# Substitutions in a minibinder against an Acinetobacter DUF4180 protein

The starting design is a helical minibinder of 65 residues. It sets its third and fourth helices, and the loop between them, against a DUF4180 domain-containing protein from Acinetobacter. All structures and binding effects described here come from computation rather than measurement.

Target: MAHMLQLFHNTRILIIPQNEATTYSLHNINDLLSLAFAENIALIALPVTSLEKCFFQLENRIAGEFIQKFVNYKIRLAFVGNIEKYIHNSKALTDFVYESNHGKACWFIENYAELEHKLKQELKN

Starting design: SEGEKAEAIIREYVKSGYDKAAFRKALREAFPEKLAEKMFLNLVEFLDNGMSPELTIQYFKNMLQ

Binder helix 3 runs along the target loop from Pro17 to Glu20. The binder's connecting loop meets a target helix at Tyr112 and Glu116, and helix 4 lies against the target strands bearing Leu7 and Ile15. Each round makes one substitution in the template, the best design so far.

## Round 1: Leu55Asn

Binder Leu55, in helix 4, rests against target Leu7 and Glu116. The Leu55Asn form is predicted to grip the target about as tightly. Asparagine touches target Gln6 and Phe8 and hydrogen bonds to Gln6 and Glu116, which may offset the loss of leucine's nonpolar surface. The template keeps leucine.

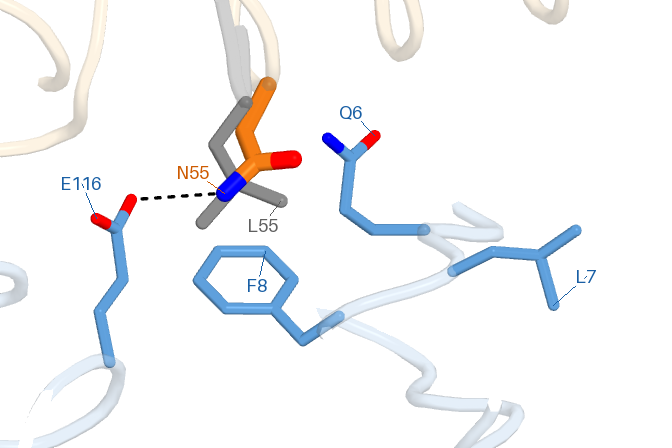
Leu55Asn, with the old side chain gray, the new one orange, and target Gln6, Leu7, Phe8 and Glu116 blue. The close-ups each come from a single predicted structure, whose polar contacts are dashed; the description keeps to bonds found in a majority of the models.

## Round 2: Asn49Asp

Binder Asn49 ends helix 3, lying against target Tyr112 with a hydrogen bond between their backbones. In a word, the prediction for Asn49Asp is worse. No reliable bound structure emerges, but a negative charge may be unwelcome beside the aromatic ring. Asparagine stays.

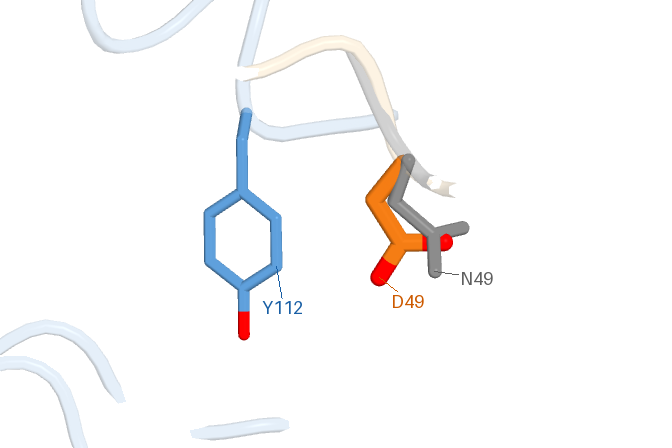
Asn49Asp overlaid on the template's pose, beside target Tyr112.

## Round 3: Gln58Ile

Binder Gln58, in helix 4, only grazes target Leu5, Gln6 and Leu7. If we introduce Gln58Ile, we can expect looser binding. The variant's placement is uncertain, though this strand may prefer a flexible polar neighbor to a branched hydrocarbon. The template is unchanged.

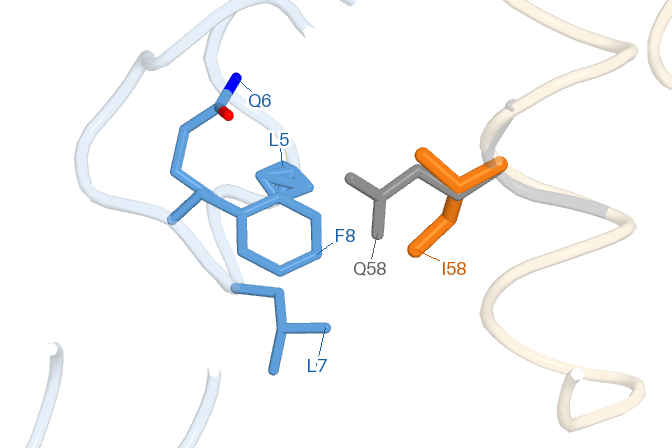
Gln58Ile overlaid on the template's pose, along target Leu5 to Phe8.

## Round 4: Asn49Ser

Serine shortens binder Asn49, the residue against target Tyr112. Relative to the template, Asn49Ser weakens the predicted association. The complex cannot be modelled with confidence. Since an uncharged replacement also loses, asparagine's size and amide group probably matter, and it is retained.

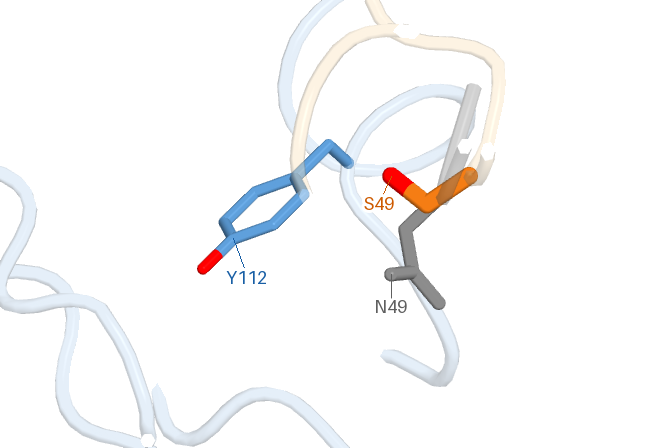
Asn49Ser overlaid on the template's pose, beside target Tyr112.

## Round 5: Gly50Lys

Gly50, in the binder's loop, makes only glancing contact with target Tyr112, Ala113 and Glu116. The Gly50Lys form is predicted to grip far more tightly.

Lysine lies against target Asn111, and its backbone hydrogen bonds to that of Ala113. Binder Met51 gains contact with target Ile15, although binder Glu45 loses its hydrogen bond to target Tyr112 and binder Leu55 leaves target Leu7. No new salt bridge appears, so added packing and a less flexible loop are likelier causes than charge. This variant becomes the template.

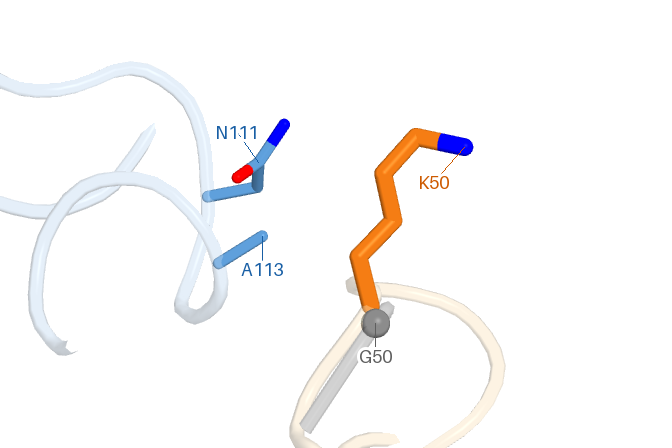
Gly50Lys with target Asn111 and Ala113.

## Round 6: Asn42Ile

Binder Asn42, in helix 3, touches target Pro17 and hydrogen bonds to Asn19 and Glu20. The computed verdict on Asn42Ile is better.

Isoleucine gives up those bonds and nestles against target Pro17 and Glu20. Binder Leu55, Tyr59 and Asn62 gain contacts with target Ile15, Pro17 and His3, respectively. Covering the proline ring with hydrocarbon may be worth more than hydrogen bonds that water can replace. Ile42 is carried forward.

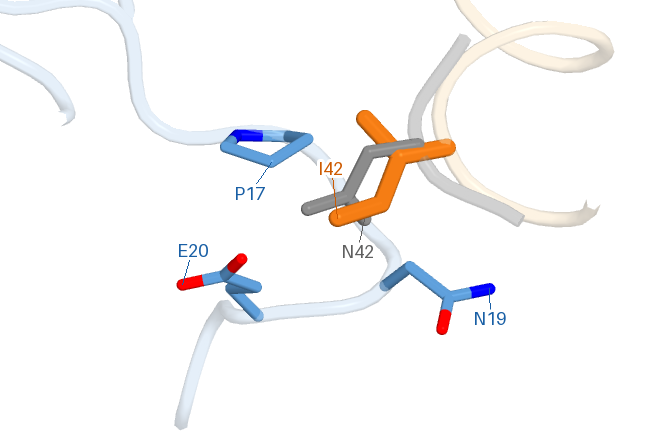
Asn42Ile with target Pro17, Asn19 and Glu20.

## Round 7: Leu55Arg

Binder Leu55 now sits among target Gln6, Phe8, Ile15 and Glu116. With Leu55Arg, we can expect much looser binding. No dependable pose results; a long, charged side chain probably fits this partly nonpolar site poorly, despite the nearby glutamate. Leucine stays.

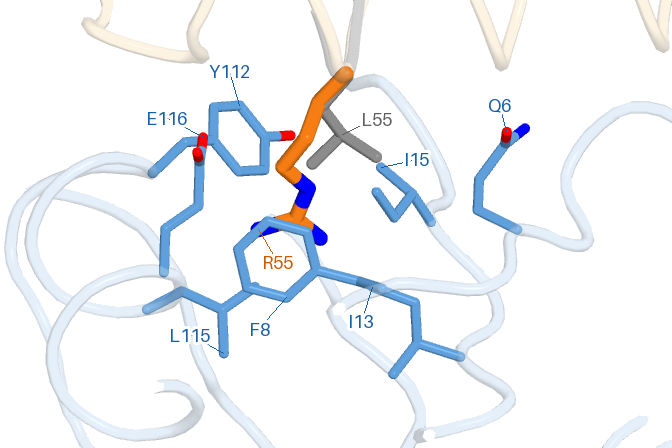
Leu55Arg overlaid on the template's pose, near target Gln6, Phe8, Ile15 and Glu116.

## Round 8: Leu55Ser

Small, polar serine replaces the same binder leucine beside target Phe8 and Ile15. Leu55Ser greatly weakens the modelled association.

Serine touches target Phe8 and hydrogen bonds to Glu116 but misses Ile15. The binder shifts, so its Lys38 loses a salt bridge to target Glu20 and its Ile42 leaves target Pro17. Serine seems too small to keep the binder seated, and the template stands.

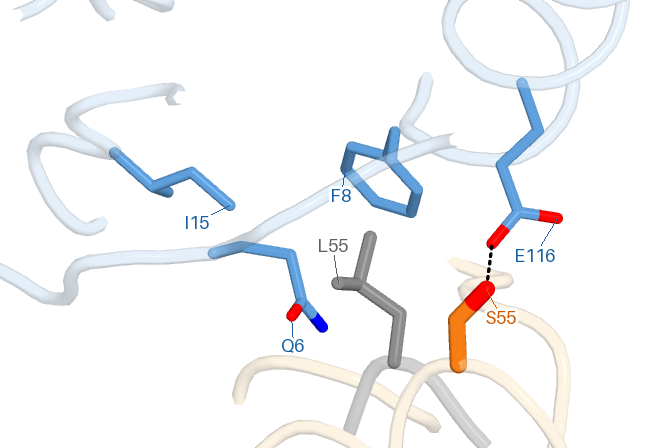
Leu55Ser with target Gln6, Phe8, Ile15 and Glu116.

## Round 9: Leu55Trp

Tryptophan puts a large ring system where binder Leu55 meets target Gln6, Phe8, Ile15 and Glu116. The Leu55Trp form is predicted to grip far less tightly. It finds no convincing placement, which suggests that the site limits size even for a hydrophobic residue. The substitution is dropped.

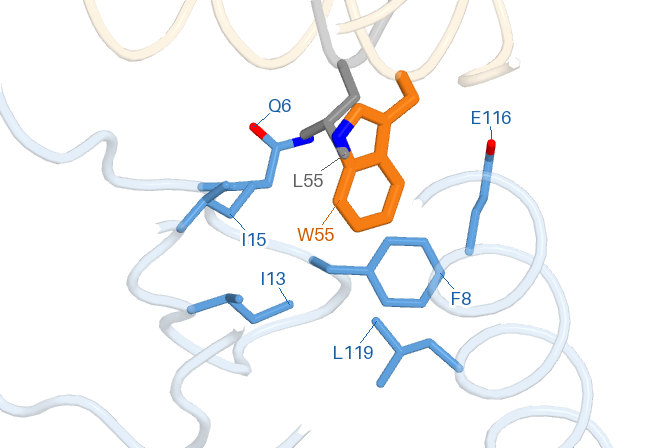
Leu55Trp with target Gln6, Phe8, Ile13, Ile15, Glu116 and Leu119.

## Round 10: Leu55Gln

Glutamine brings an amide to binder Leu55's place against target Phe8 and Ile15. In brief, the prediction is far worse, and leucine remains.

There is no trustworthy structure to inspect. Polarity alone is an incomplete explanation, because asparagine is tolerated in round 1. Glutamine's extra length may misplace its amide, or the present template may depend more on leucine.

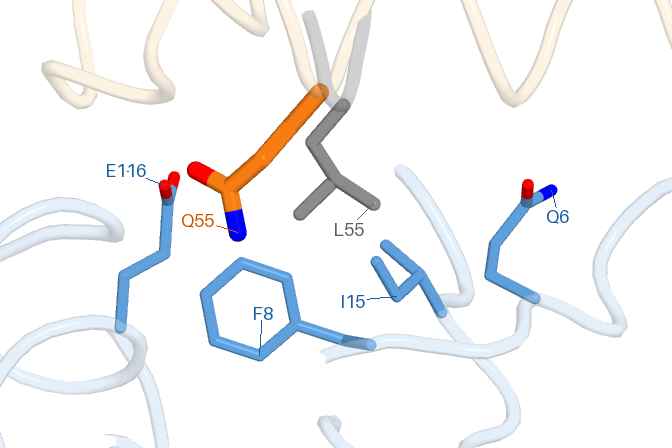
Leu55Gln overlaid on the template's pose, among target Gln6, Phe8, Ile15 and Glu116.

## Round 11: Pro53Leu

Binder Pro53 begins helix 4 and has no lasting contact with the target. If we introduce Pro53Leu, predicted binding becomes much looser. Leucine makes no steady contact either, yet binder Asn62 loses its hold on target His3 and Gln6. Proline suits the first turn of a helix and may set this one's direction. It is kept.

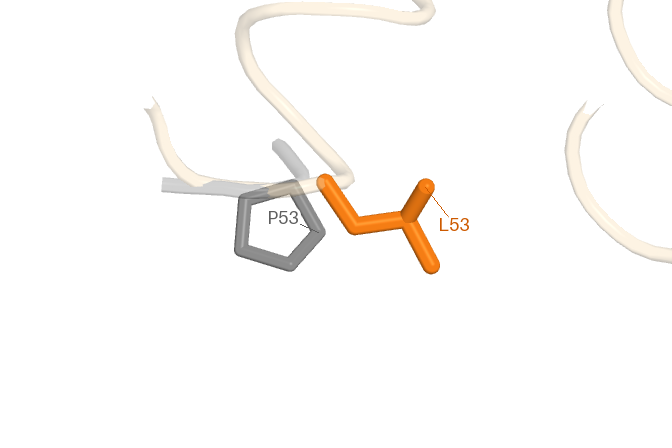
Pro53Leu, with no target residue near enough to show.

## Round 12: Tyr59Trp

Binder Tyr59, in helix 4, contacts target His3, Met4, Gln6 and Pro17, and its backbone hydrogen bonds to Gln6. Relative to the template, Tyr59Trp sharply weakens the computed association. The bound arrangement is uncertain, but the larger ring plausibly crowds these neighbors. Tyrosine stays.

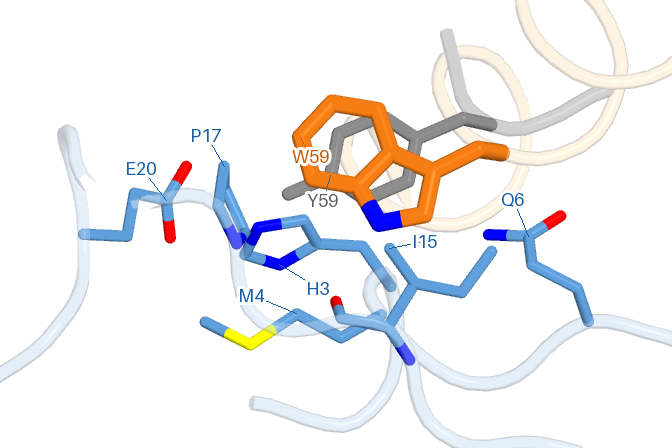
Tyr59Trp overlaid on the template's pose, near target His3, Met4, Gln6 and Pro17.

## Round 13: Ile42Val

Valine trims one carbon from binder Ile42, which rests on target Pro17 and Glu20. The Ile42Val form is predicted to grip about as tightly. Valine preserves both contacts, although binder Asn62 no longer leans on target His3. A smaller branched hydrocarbon apparently suffices, but the template keeps isoleucine.

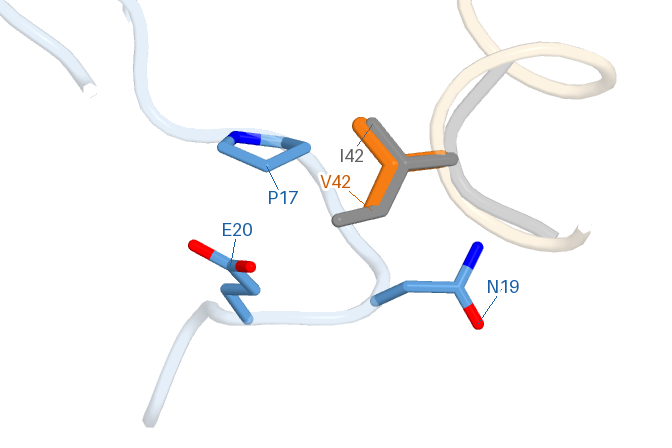
Ile42Val with target Pro17, Asn19 and Glu20.

## Round 14: Glu45Asn

Binder Glu45, in helix 3, lies over target Pro17 and Gln18 and hydrogen bonds to the backbone of Gln18 and Asn19. The computed verdict on Glu45Asn is far worse.

Asparagine touches and bonds to target Gln18 alone, while binder Lys38 and Ile42 both disengage from target Glu20. Glutamate's reach and charge probably secure this loop through its backbone NH groups. The template is unchanged.

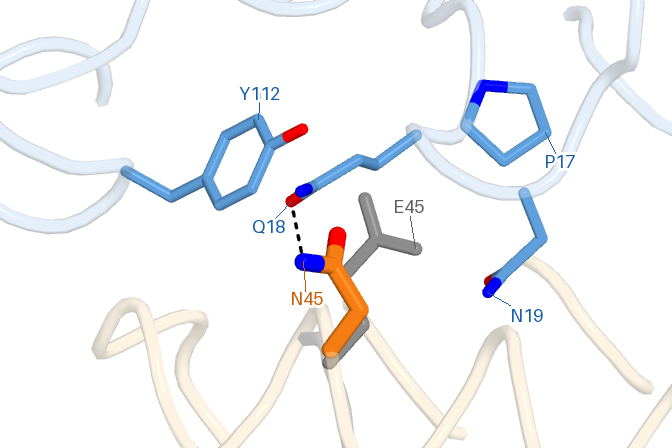
Glu45Asn with target Pro17, Gln18, Asn19 and Tyr112.

## Round 15: Phe23Leu

Binder Phe23, in helix 2, makes no consistent contact with the target. If we introduce Phe23Leu, we can expect tighter binding. Leucine also stays out of the interface, so the contacts do not explain the gain; a change in the binder's internal packing is one possibility. Leu23 joins the template.

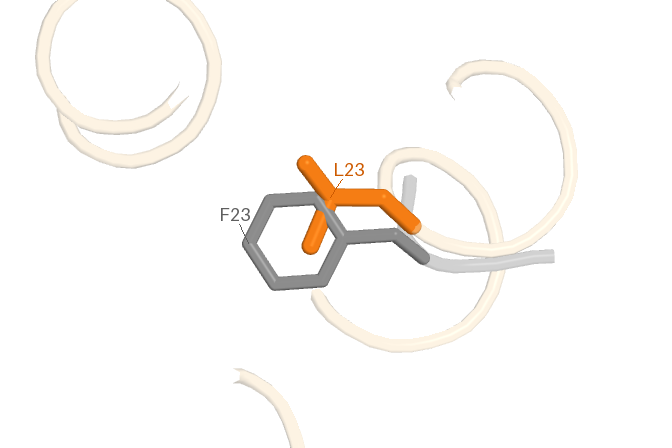
Phe23Leu, with no target residue near enough to show.

## Round 16: Lys50Gly

This substitution restores glycine where binder Lys50 touches target Asn111 and bonds to the backbone of Ala113. Lys50Gly weakens the predicted association. Both interactions disappear, as does the hydrogen bond from binder Asn62 to target Gln6. The result supports the inference from round 5 that lysine steadies the loop, and lysine is retained.

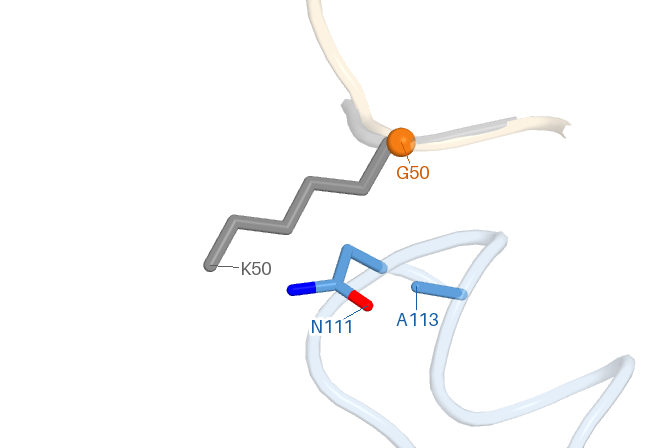
Lys50Gly with target Asn111 and Ala113.

## Round 17: Tyr59Thr

Binder Tyr59 still spans target His3, Met4, Gln6 and Pro17, and now also hydrogen bonds to His3. The Tyr59Thr form is predicted to grip far less tightly.

Threonine touches target Met4 and bonds to Gln6 but reaches neither His3 nor Pro17. Binder Phe46 gains contact with target Met4, while binder Leu55 loses target Ile15 and binder Gln58 loses its bond to the backbone of target Leu7. Taken with the tryptophan result, this suggests a site suited to tyrosine's size. The template stands.

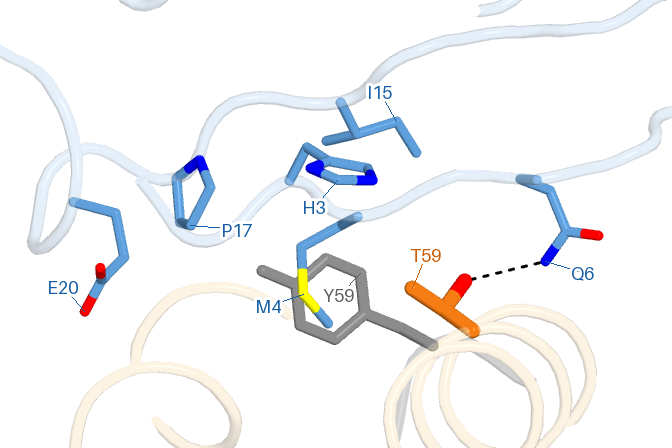
Tyr59Thr with target His3, Met4, Gln6, Ile15, Pro17 and Glu20.

## The final design: Phe23Leu, Asn42Ile and Gly50Lys

The best design carries these three substitutions. Its interface is modelled with confidence, and it is predicted to bind far better than the starting design.

Final design: SEGEKAEAIIREYVKSGYDKAALRKALREAFPEKLAEKMFLILVEFLDNKMSPELTIQYFKNMLQ

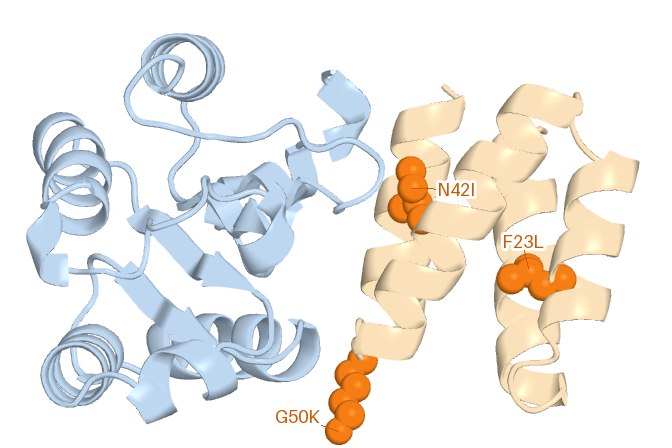
The final complex, with the target pale blue, the binder pale orange, and the Phe23Leu, Asn42Ile and Gly50Lys side chains as orange spheres.

Along the target loop from Pro17 to Glu20, the predictions favor a branched hydrophobic residue at binder position 42 and glutamate at 45. Binder Lys38 adds a salt bridge and Phe46 covers nearby nonpolar surface, though neither is varied here. Around target Asn111 to Ala113, the favored binder residues are asparagine at 49 and lysine at 50, both bonding backbone to backbone.

Against the target's strands and N-terminal residues, the predictions favor leucine at binder position 55, glutamine at 58 and tyrosine at 59. Away from the interface, they favor proline at 53 and leucine at 23.

They weigh most heavily against substantially enlarging or shrinking the binder side chains at 55 and 59, placing glutamine at 55, exchanging Glu45 for a short amide, or giving up Pro53 for leucine. Glycine at 50, aspartate or serine at 49, and isoleucine at 58 carry smaller but clear predicted costs.